# Side-chain requirements of a minibinder against *Lentisphaera* dihydrofolate reductase

The target is dihydrofolate reductase from *Lentisphaera*.

Target sequence: MLSLISAMDKNGLIGTGKALPWKVEEEYQRYLDTVKGKKIIVGRKTFEISGLDLKDEQVHILSSRSQGTNYYNNIEDAIKACGENDIFVTGGAEVYKLAMPHADRLYISVIKGDYEGSIYFPNIDANIWEVQHHEELPEYDYYIYRKKG

Starting minibinder: NAEKKAAETAIRNEALRINFKYHPSLPPDRKELLRQRRLVVYGHLDEVLDYVDSDDPKDQKKAAKALKNARKALKKVKAVV

Predicted starting complex, target first:
Amino acid sequence: MLSLISAMDKNGLIGTGKALPWKVEEEYQRYLDTVKGKKIIVGRKTFEISGLDLKDEQVHILSSRSQGTNYYNNIEDAIKACGENDIFVTGGAEVYKLAMPHADRLYISVIKGDYEGSIYFPNIDANIWEVQHHEELPEYDYYIYRKKG
Amino acid sequence: NAEKKAAETAIRNEALRINFKYHPSLPPDRKELLRQRRLVVYGHLDEVLDYVDSDDPKDQKKAAKALKNARKALKKVKAVV
């Protein structure tokens, strides 16, 4: 199973090219709990900016320019490297776009507040995706989407 | 230039190895310091990649300078841990 997981503002903002403009500790801990023991696919810049609290064996880094341990130059090879394990794609925007055709679930945290930036999550097509689960929490709304049909 | 590309890769892999080995066990302020110092390394390495494939001798000098700066920045990363 491949899932996209993202935190965003109400307009779909996921980044500014630098550190995120919000800090919601409960949401970050939920993210870590959700991906614990799972395989991760992440874009090089997003990984490098984030400094994630993840284990080496979890992480698969997409890059067209860089090579090395844990690096893959296309999403299909990264998915193959994950084997039979559940996969979470953690960003950025271009990686979400590449992964969307492969996705079975979307895990979306909508952070409360208004933020400025230039990097957005891909449009969630309501003809394809439906809300399976919703929680309203003090600092964010949490959604799990599944494909319709 | 293949030599500069190999050096870029080696530095990037070392920064990655340090992150995976030490970051999870660091206190929050040291995690942030490590992250900030790694970003400086990555910035210089991206500069290497911007110039390394050019046939222009001036661009090759820029790539070589960026590699030198990346090595200096990597020492500062190692000093966090």

All structures and binding effects described here are computational predictions, and only experiment could confirm them.

## Helix 1 from Thr9 to Phe20

The first candidate carries Thr9→Ile, whose predicted effect on binding is essentially null. Thr9, in helix 1 of the binder, rests against Gln67 in a target loop, and isoleucine does the same. Elsewhere, binder Leu39 picks up a contact with target Glu48. Both threonine and isoleucine branch at the β-carbon, so this site appears content with that shape whether or not it carries a hydroxyl. The starting design remains the incumbent, the best design so far and the base for the next edit.

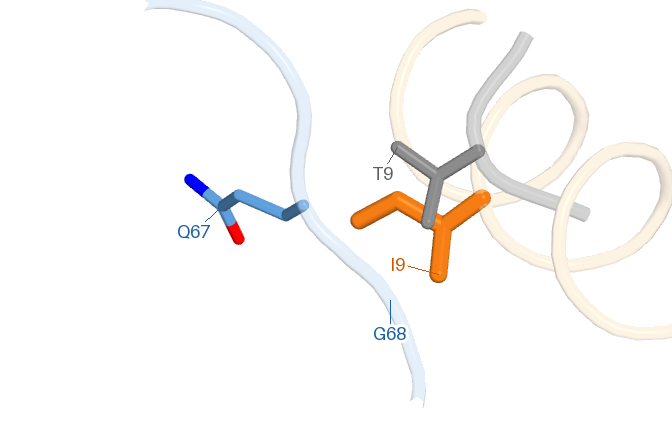
Thr9→Ile beside target Gln67 and Gly68, with the old side chain in gray, the new one in orange and target residues in blue. Throughout, dashed lines are the polar contacts of just the one model drawn; some don't hold up in repeat predictions, and the text doesn't count them.

Incorporating Arg12→Phe is predicted to reduce affinity sharply. In the incumbent, this helix 1 arginine forms a salt bridge with target Glu48, hydrogen-bonds to Ser66 and lies against Ser66 and Tyr71, despite the like charge of target Arg44 nearby. With phenylalanine, the binder cannot be placed reliably on the target. A rigid, uncharged ring can supply neither the salt bridge nor the hydrogen bond, which probably matter more than any relief from repulsion. Arg12 stays.

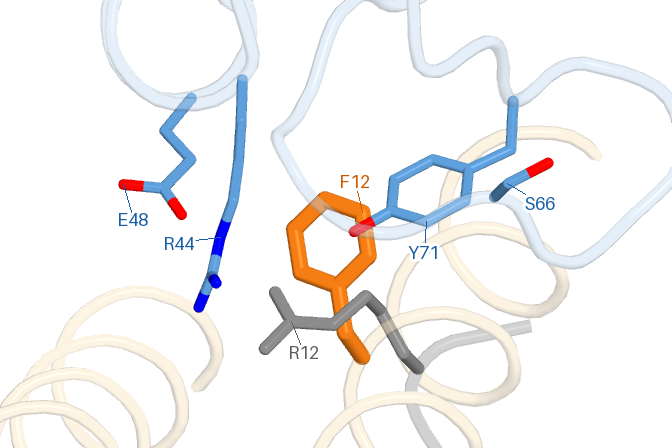
Arg12→Phe with target Arg44, Glu48, Ser66 and Tyr71.

As far as binding the target goes, Phe20→Ser is expected to be detrimental. Further along helix 1, the Phe20 ring sits against target Phe47, Lys55, Asp56 and Val59, a patch that brings together helix and strand residues. Serine only grazes Asp56. The likely cost is the loss of nonpolar burial against Phe47 and Val59, which so short a side chain cannot reach. The edit is discarded.

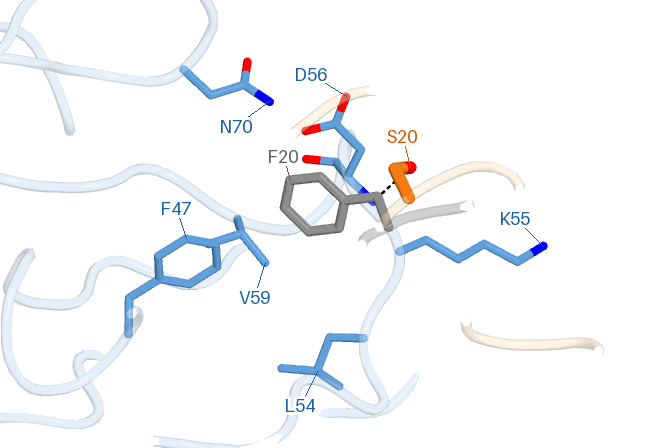
Phe20→Ser with target Phe47, Leu54, Lys55, Asp56, Val59 and Asn70.

The computed effect of Asn13→Asp on binding is negligible. Asn13, also in helix 1, makes only glancing contact with target Gln67, Gly68, Thr69 and Tyr71. Aspartate settles against Gly68 and hydrogen-bonds to the backbone of Thr69. That bond may merely repay the cost of drawing a carboxylate out of water, and the incumbent is unchanged.

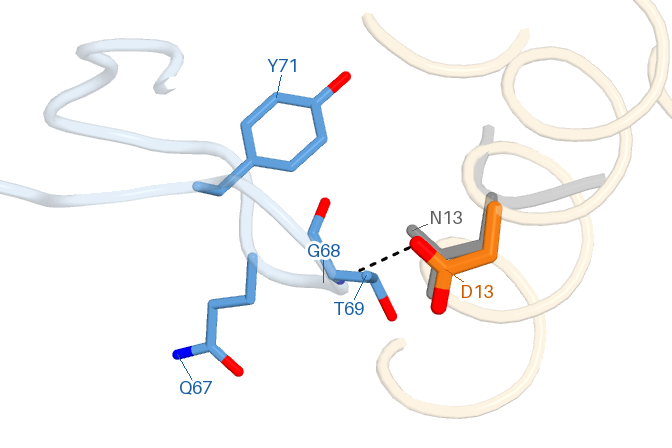
Asn13→Asp with target Gln67, Gly68, Thr69 and Tyr71.

Incorporating Phe20→Tyr is predicted to lower affinity. Tyrosine keeps the contacts with target Phe47 and Asp56 but loses those with Lys55 and Val59, and a new hydrogen bond from binder Arg38 to the backbone of target Glu48 does not make up the difference. The added hydroxyl plausibly keeps the ring from seating as phenylalanine does. Taken with the serine result, this suggests that the patch needs a close fit as well as bulk, and Phe20 is retained.

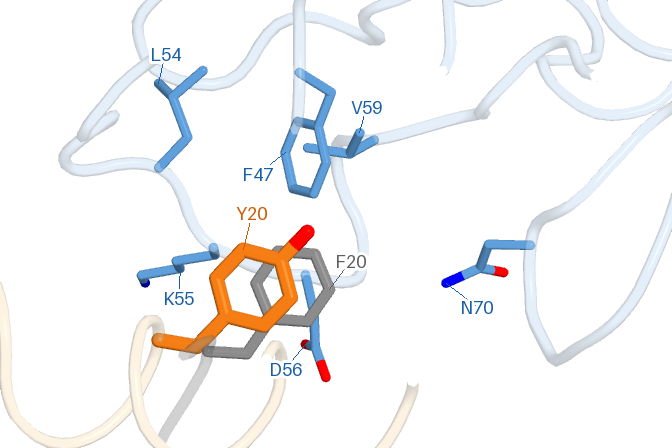
Phe20→Tyr with target Phe47, Leu54, Lys55, Asp56, Val59 and Asn70.

## The target surface around Phe47 and Glu48

For binding to the target, Asn19→Ala is modelled as neutral. Asn19 lies in helix 1 and scarcely reaches target Phe47 and Leu52. Alanine makes contact with Leu52, as do binder His23 and Arg38 in this candidate, while binder Asp46 gains a backbone hydrogen bond with target Arg65. These adjustments bring no net benefit, and the ease of removing the amide suggests that asparagine contributes little here. The edit is not carried forward.

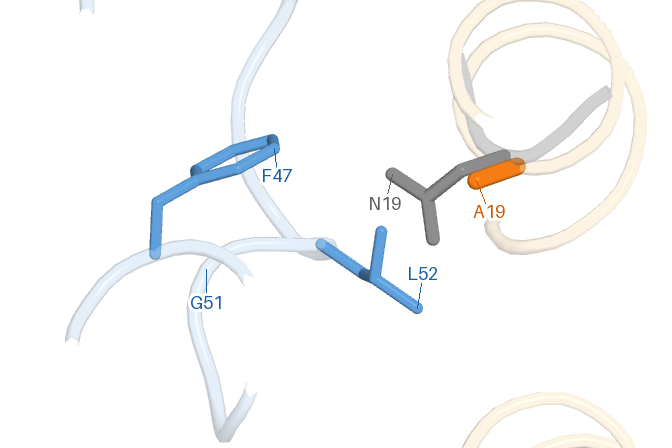
Asn19→Ala with target Phe47, Gly51 and Leu52.

The predicted effect of Asn19→Arg on binding is favorable. Where asparagine hardly met the target, arginine lies against Phe47 and hydrogen-bonds to the backbone of Phe47, Ser50 and Leu52, as well as to the Ser50 side chain. Here a target helix gives way to a loop, an arrangement that commonly leaves carbonyl oxygens exposed. Arginine seems well suited to it, with a long aliphatic stem to cover the aromatic ring and a guanidinium group that donates hydrogen bonds in several directions. This candidate becomes the incumbent.

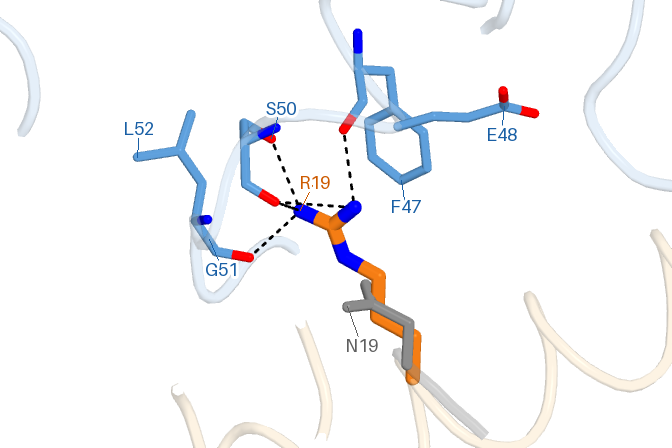
Asn19→Arg with target Phe47, Glu48, Ser50, Gly51 and Leu52.

Incorporating Arg12→Phe, now alongside Arg19, is again predicted to reduce affinity severely. Arg12 still pairs with target Glu48 and hydrogen-bonds to Ser66 in the incumbent, and its replacement once more leaves no dependable model of the complex. The bonds gained at position 19 apparently cannot stand in for those at position 12, so both arginines remain.

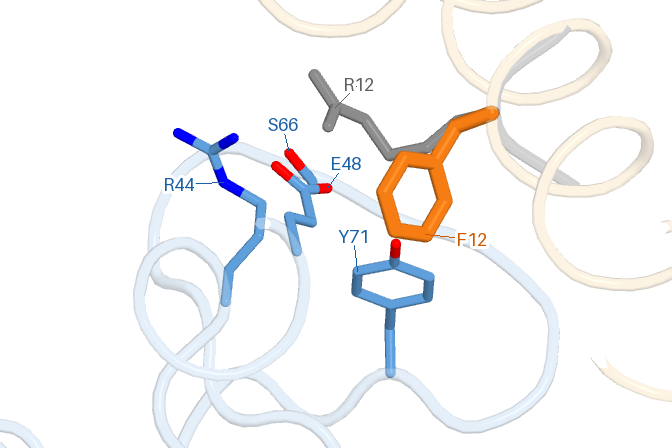
Arg12→Phe, with the variant laid onto the earlier design's pose, beside target Arg44, Glu48, Ser66 and Tyr71.

Where binding is concerned, Arg19→Lys is expected to be detrimental. Lysine preserves the positive charge, the contact with target Phe47 and the hydrogen bond to the Ser50 backbone. It loses the bonds to the Phe47 and Leu52 backbone and to the Ser50 side chain. Charge alone therefore seems insufficient, presumably because a compact ammonium group cannot span the acceptors that a broad, planar guanidinium reaches. The incumbent stands.

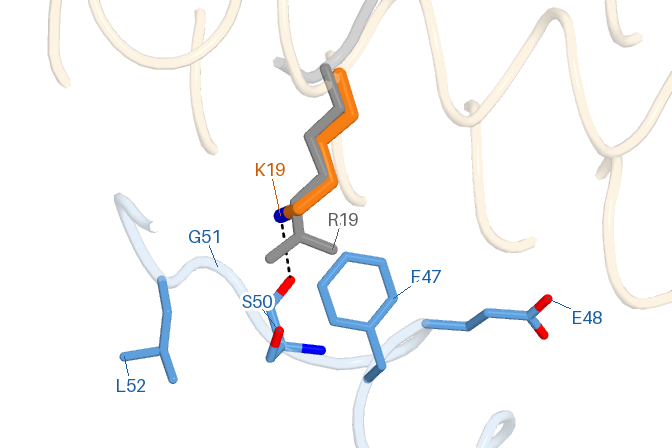
Arg19→Lys with target Phe47, Glu48, Ser50, Gly51 and Leu52.

The computed effect of Arg19→Leu on binding is unfavorable. Leucine nestles against target Phe47 and Leu52, but its side chain forms no hydrogen bonds. Its neighbors also rearrange: binder Phe20 and His23 engage Leu52, the histidine through a backbone hydrogen bond as well, while His23 leaves target Gly51 and binder Leu16 leaves target Ile61 and Asn70. As with alanine, nonpolar contact with Leu52 appears a poor substitute for the polar network of arginine. Arg19 is kept.

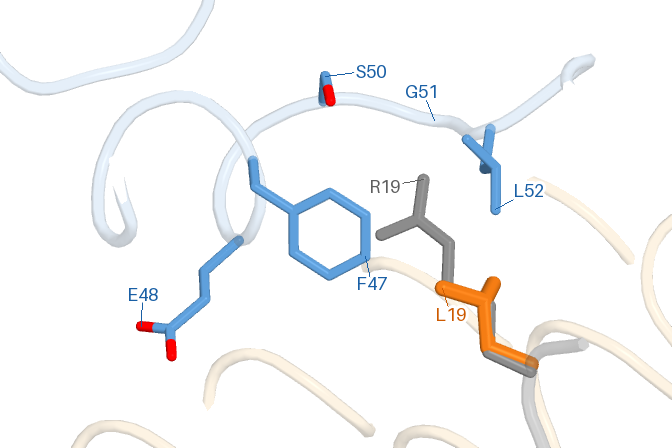
Arg19→Leu with target Phe47, Glu48, Ser50, Gly51 and Leu52.

## The charged residues of helix 2 and the Phe20 patch

Incorporating Asp50→Asn is predicted to weaken binding. Asp50, in helix 2 of the binder, forms a salt bridge with Arg65 in a target loop. Asparagine has almost the same shape and still hydrogen-bonds to Arg65, but it is uncharged. This close comparison points to the negative charge itself as the useful feature, and the aspartate stays.

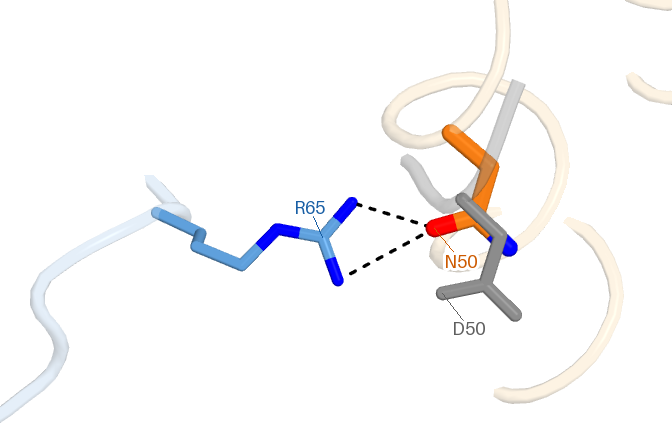
Asp50→Asn with target Arg65.

As far as binding the target goes, Phe20→Ile is predicted to be strongly detrimental. In the present incumbent, Phe20 touches target Leu54 in addition to Phe47, Lys55, Asp56 and Val59. The isoleucine candidate yields no trustworthy binding arrangement. Although hydrophobic, isoleucine is shorter and branches close to the backbone, so it probably cannot reproduce the flat face of the ring. The contacts do not explain why the penalty exceeds that seen earlier with serine. The edit is dropped.

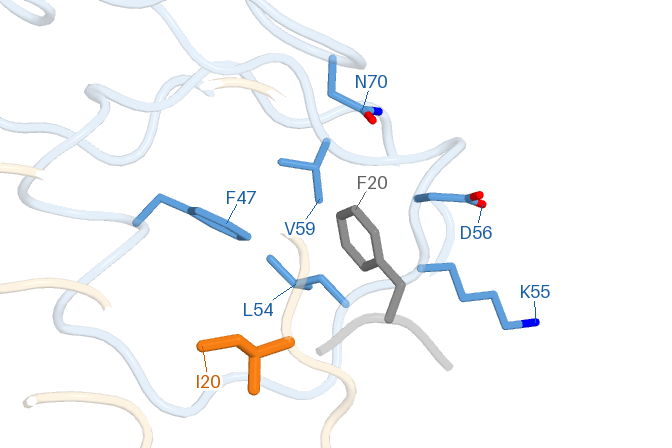
Phe20→Ile, with the variant laid onto the earlier design's pose, beside target Phe47, Leu54, Lys55, Asp56, Val59 and Asn70.

The modelled effect of Lys31→Arg on binding is highly unfavorable. Lys31, in helix 2, forms a salt bridge with target Asp53, whereas arginine finds no lasting partner on the target. The losses extend into helix 1, where Arg12 no longer rests on target Ser66, Asn13 loses its hydrogen bond to the Thr69 backbone, and His23 loses its bond to Asp53. Since the charge is conserved, the bulkier head group may fit poorly and shift the binder as a whole. The incumbent keeps its lysine.

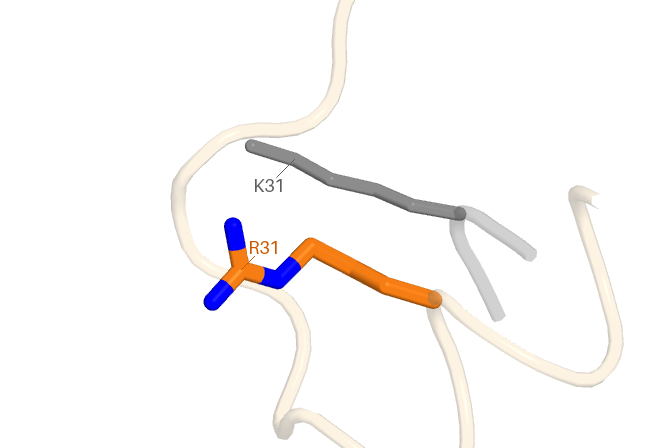
Lys31→Arg, with the old binder laid onto the new pose and no target residue close enough to be drawn.

Incorporating Phe20→Lys is expected to reduce affinity greatly. The contacts of the ring with the target patch between Phe47 and Val59 give way to a complex that cannot be modelled with confidence. Lysine might in principle pair with target Asp56, but it would also bring a charge close to target Lys55 and to nonpolar side chains. Its thin, flexible chain is probably a poor replacement for an aromatic surface, and Phe20 again remains.

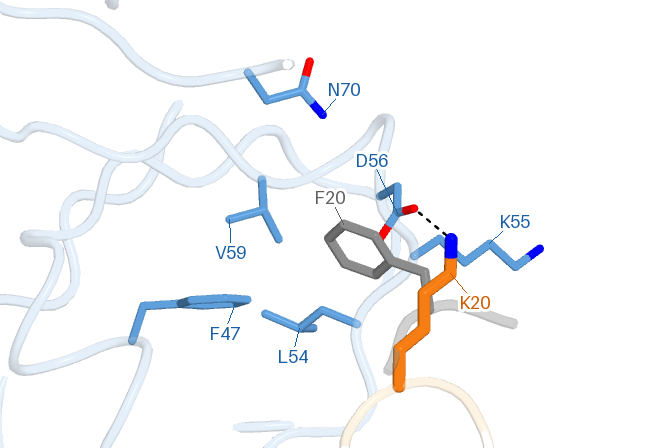
Phe20→Lys with target Phe47, Leu54, Lys55, Asp56, Val59 and Asn70.

## The target loops at Ser66 and Asp53, and the Arg44 site

In terms of binding, Glu8→Val is computed to be neutral. Glu8, early in helix 1, only brushes target Ser66, and valine makes no persistent contact. Binder Arg12 gains a hydrogen bond to the backbone of target Gln67, and binder Asn13 and Leu16 gain contacts with Thr69. Against this, Leu16 leaves target Ile61 and binder His23 loses its bond to Asp53. Position 8 appears peripheral, with the surrounding changes roughly cancelling, and the edit is not adopted.

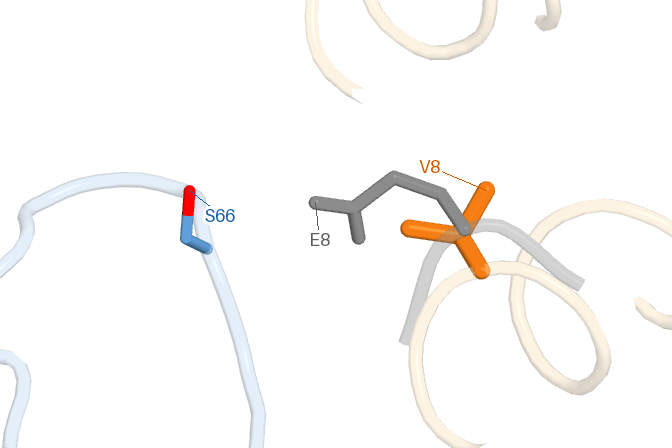
Glu8→Val with target Ser66.

The predicted effect of Arg12→Tyr on binding is severely unfavorable. As with phenylalanine, no credible placement of the binder emerges once the arginine's contacts with target Glu48, Ser66 and Tyr71 are removed. Tyrosine can donate a hydrogen bond, but it has neither the charge to pair with Glu48 nor the flexibility of arginine, and either lack could account for the result. Arg12 is retained.

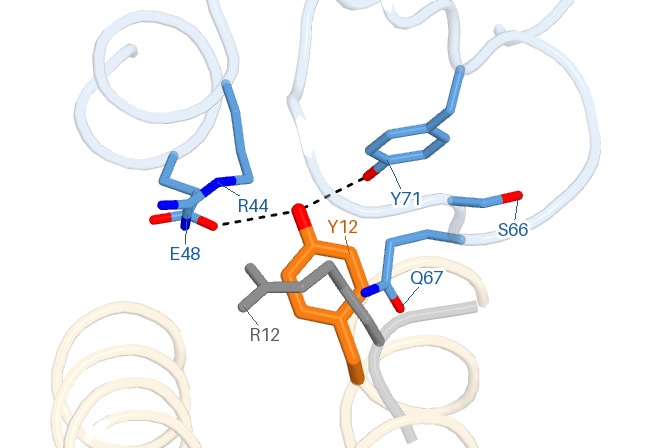
Arg12→Tyr with target Arg44, Glu48, Ser66, Gln67 and Tyr71.

Incorporating His23→Ser is predicted to boost affinity. His23, late in helix 1, lies against target Gly51 and hydrogen-bonds to Asp53. Serine gives up the Gly51 contact but keeps the bond to Asp53, against which the adjacent binder Pro24 now rests. Binder Asn13 also gains a hydrogen bond to the backbone of target Gln67. Some contacts lapse, namely those of binder Arg12 against Ser66, Leu16 against Phe47, and Arg19 with the Ser50 side chain. The smaller residue may let the binder settle closer to Asp53, although so mixed an exchange does not fully explain the gain. This candidate becomes the incumbent.

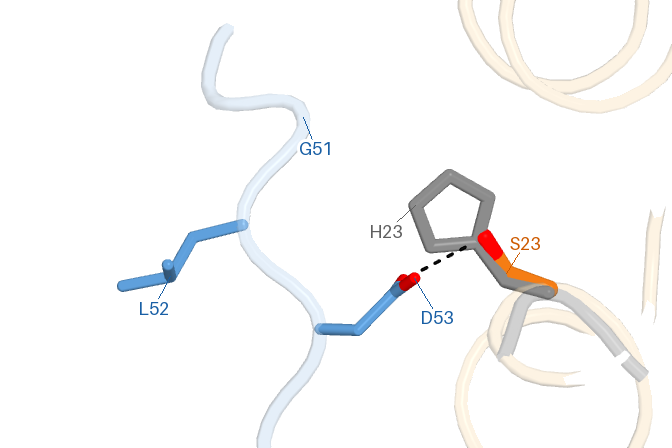
His23→Ser with target Gly51, Leu52 and Asp53.

As far as binding the target goes, Asp46→Ser is expected to be detrimental. Asp46, in helix 2, forms a salt bridge with target Arg44 while lying near the like charge of Glu48. Serine hydrogen-bonds to target Arg65 instead. Binder Arg12, Asn13 and Leu16 gain contacts with Ser66, Gly68 and Phe47, respectively, but Arg12 loses its contact with Arg44 and Asn13 its bond to the Gln67 backbone. The salt bridge seems to outweigh any repulsion from Glu48, perhaps partly because it offsets the charge of Arg44 next to binder Arg12. Asp46 stays.

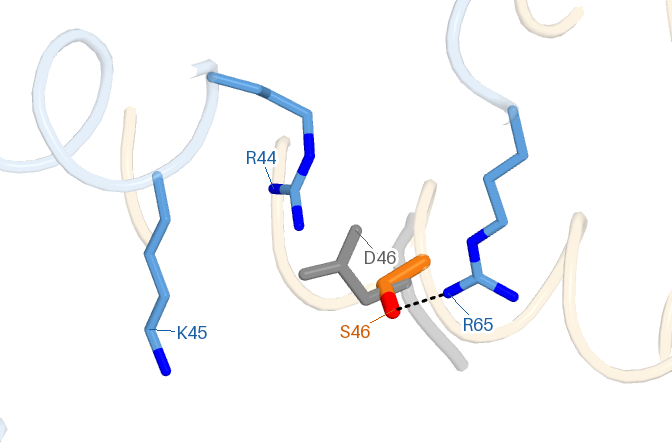
Asp46→Ser with target Arg44, Lys45 and Arg65.

## The interface as a whole

The best design overall carries Asn19→Arg/His23→Ser. It is predicted to bind far better than the starting design, and its interface is modelled with confidence.

Final sequence: NAEKKAAETAIRNEALRIRFKYSPSLPPDRKELLRQRRLVVYGHLDEVLDYVDSDDPKDQKKAAKALKNARKALKKVKAVV

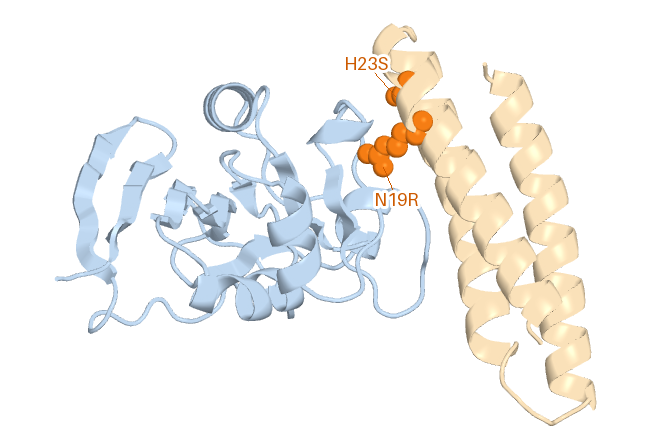
The whole final complex, with the target in pale blue, the binder in pale orange and the side chains that differ from the start as orange spheres.

On helix 1, the predictions favor arginine at position 12 to engage target Glu48 and Ser66, and phenylalanine at position 20 to cover the patch around Phe47 and Val59. Between them, they favor arginine at position 19 to bond to the target backbone at Phe47, Ser50 and Leu52. At position 23, a small serine that bonds to target Asp53 is preferred to histidine. On helix 2, they favor complementary charges, with Lys31 facing target Asp53, Asp46 facing Arg44 and Asp50 facing Arg65.

Binder Leu16, Arg35, Leu39, Tyr42 and Leu49 also contact the target, but they were not varied, so their preferences are unknown. Positions 8, 9 and 13 each tolerate the substitution tried, without predicted benefit.

The predictions argue against aromatic rings at position 12, against serine, tyrosine, isoleucine or lysine at position 20, and against neutralizing either helix 2 aspartate. They also discourage treating lysine and arginine as interchangeable, since this target appears to select for the shape of a side chain as well as its charge, with arginine preferred at position 19 and lysine at position 31.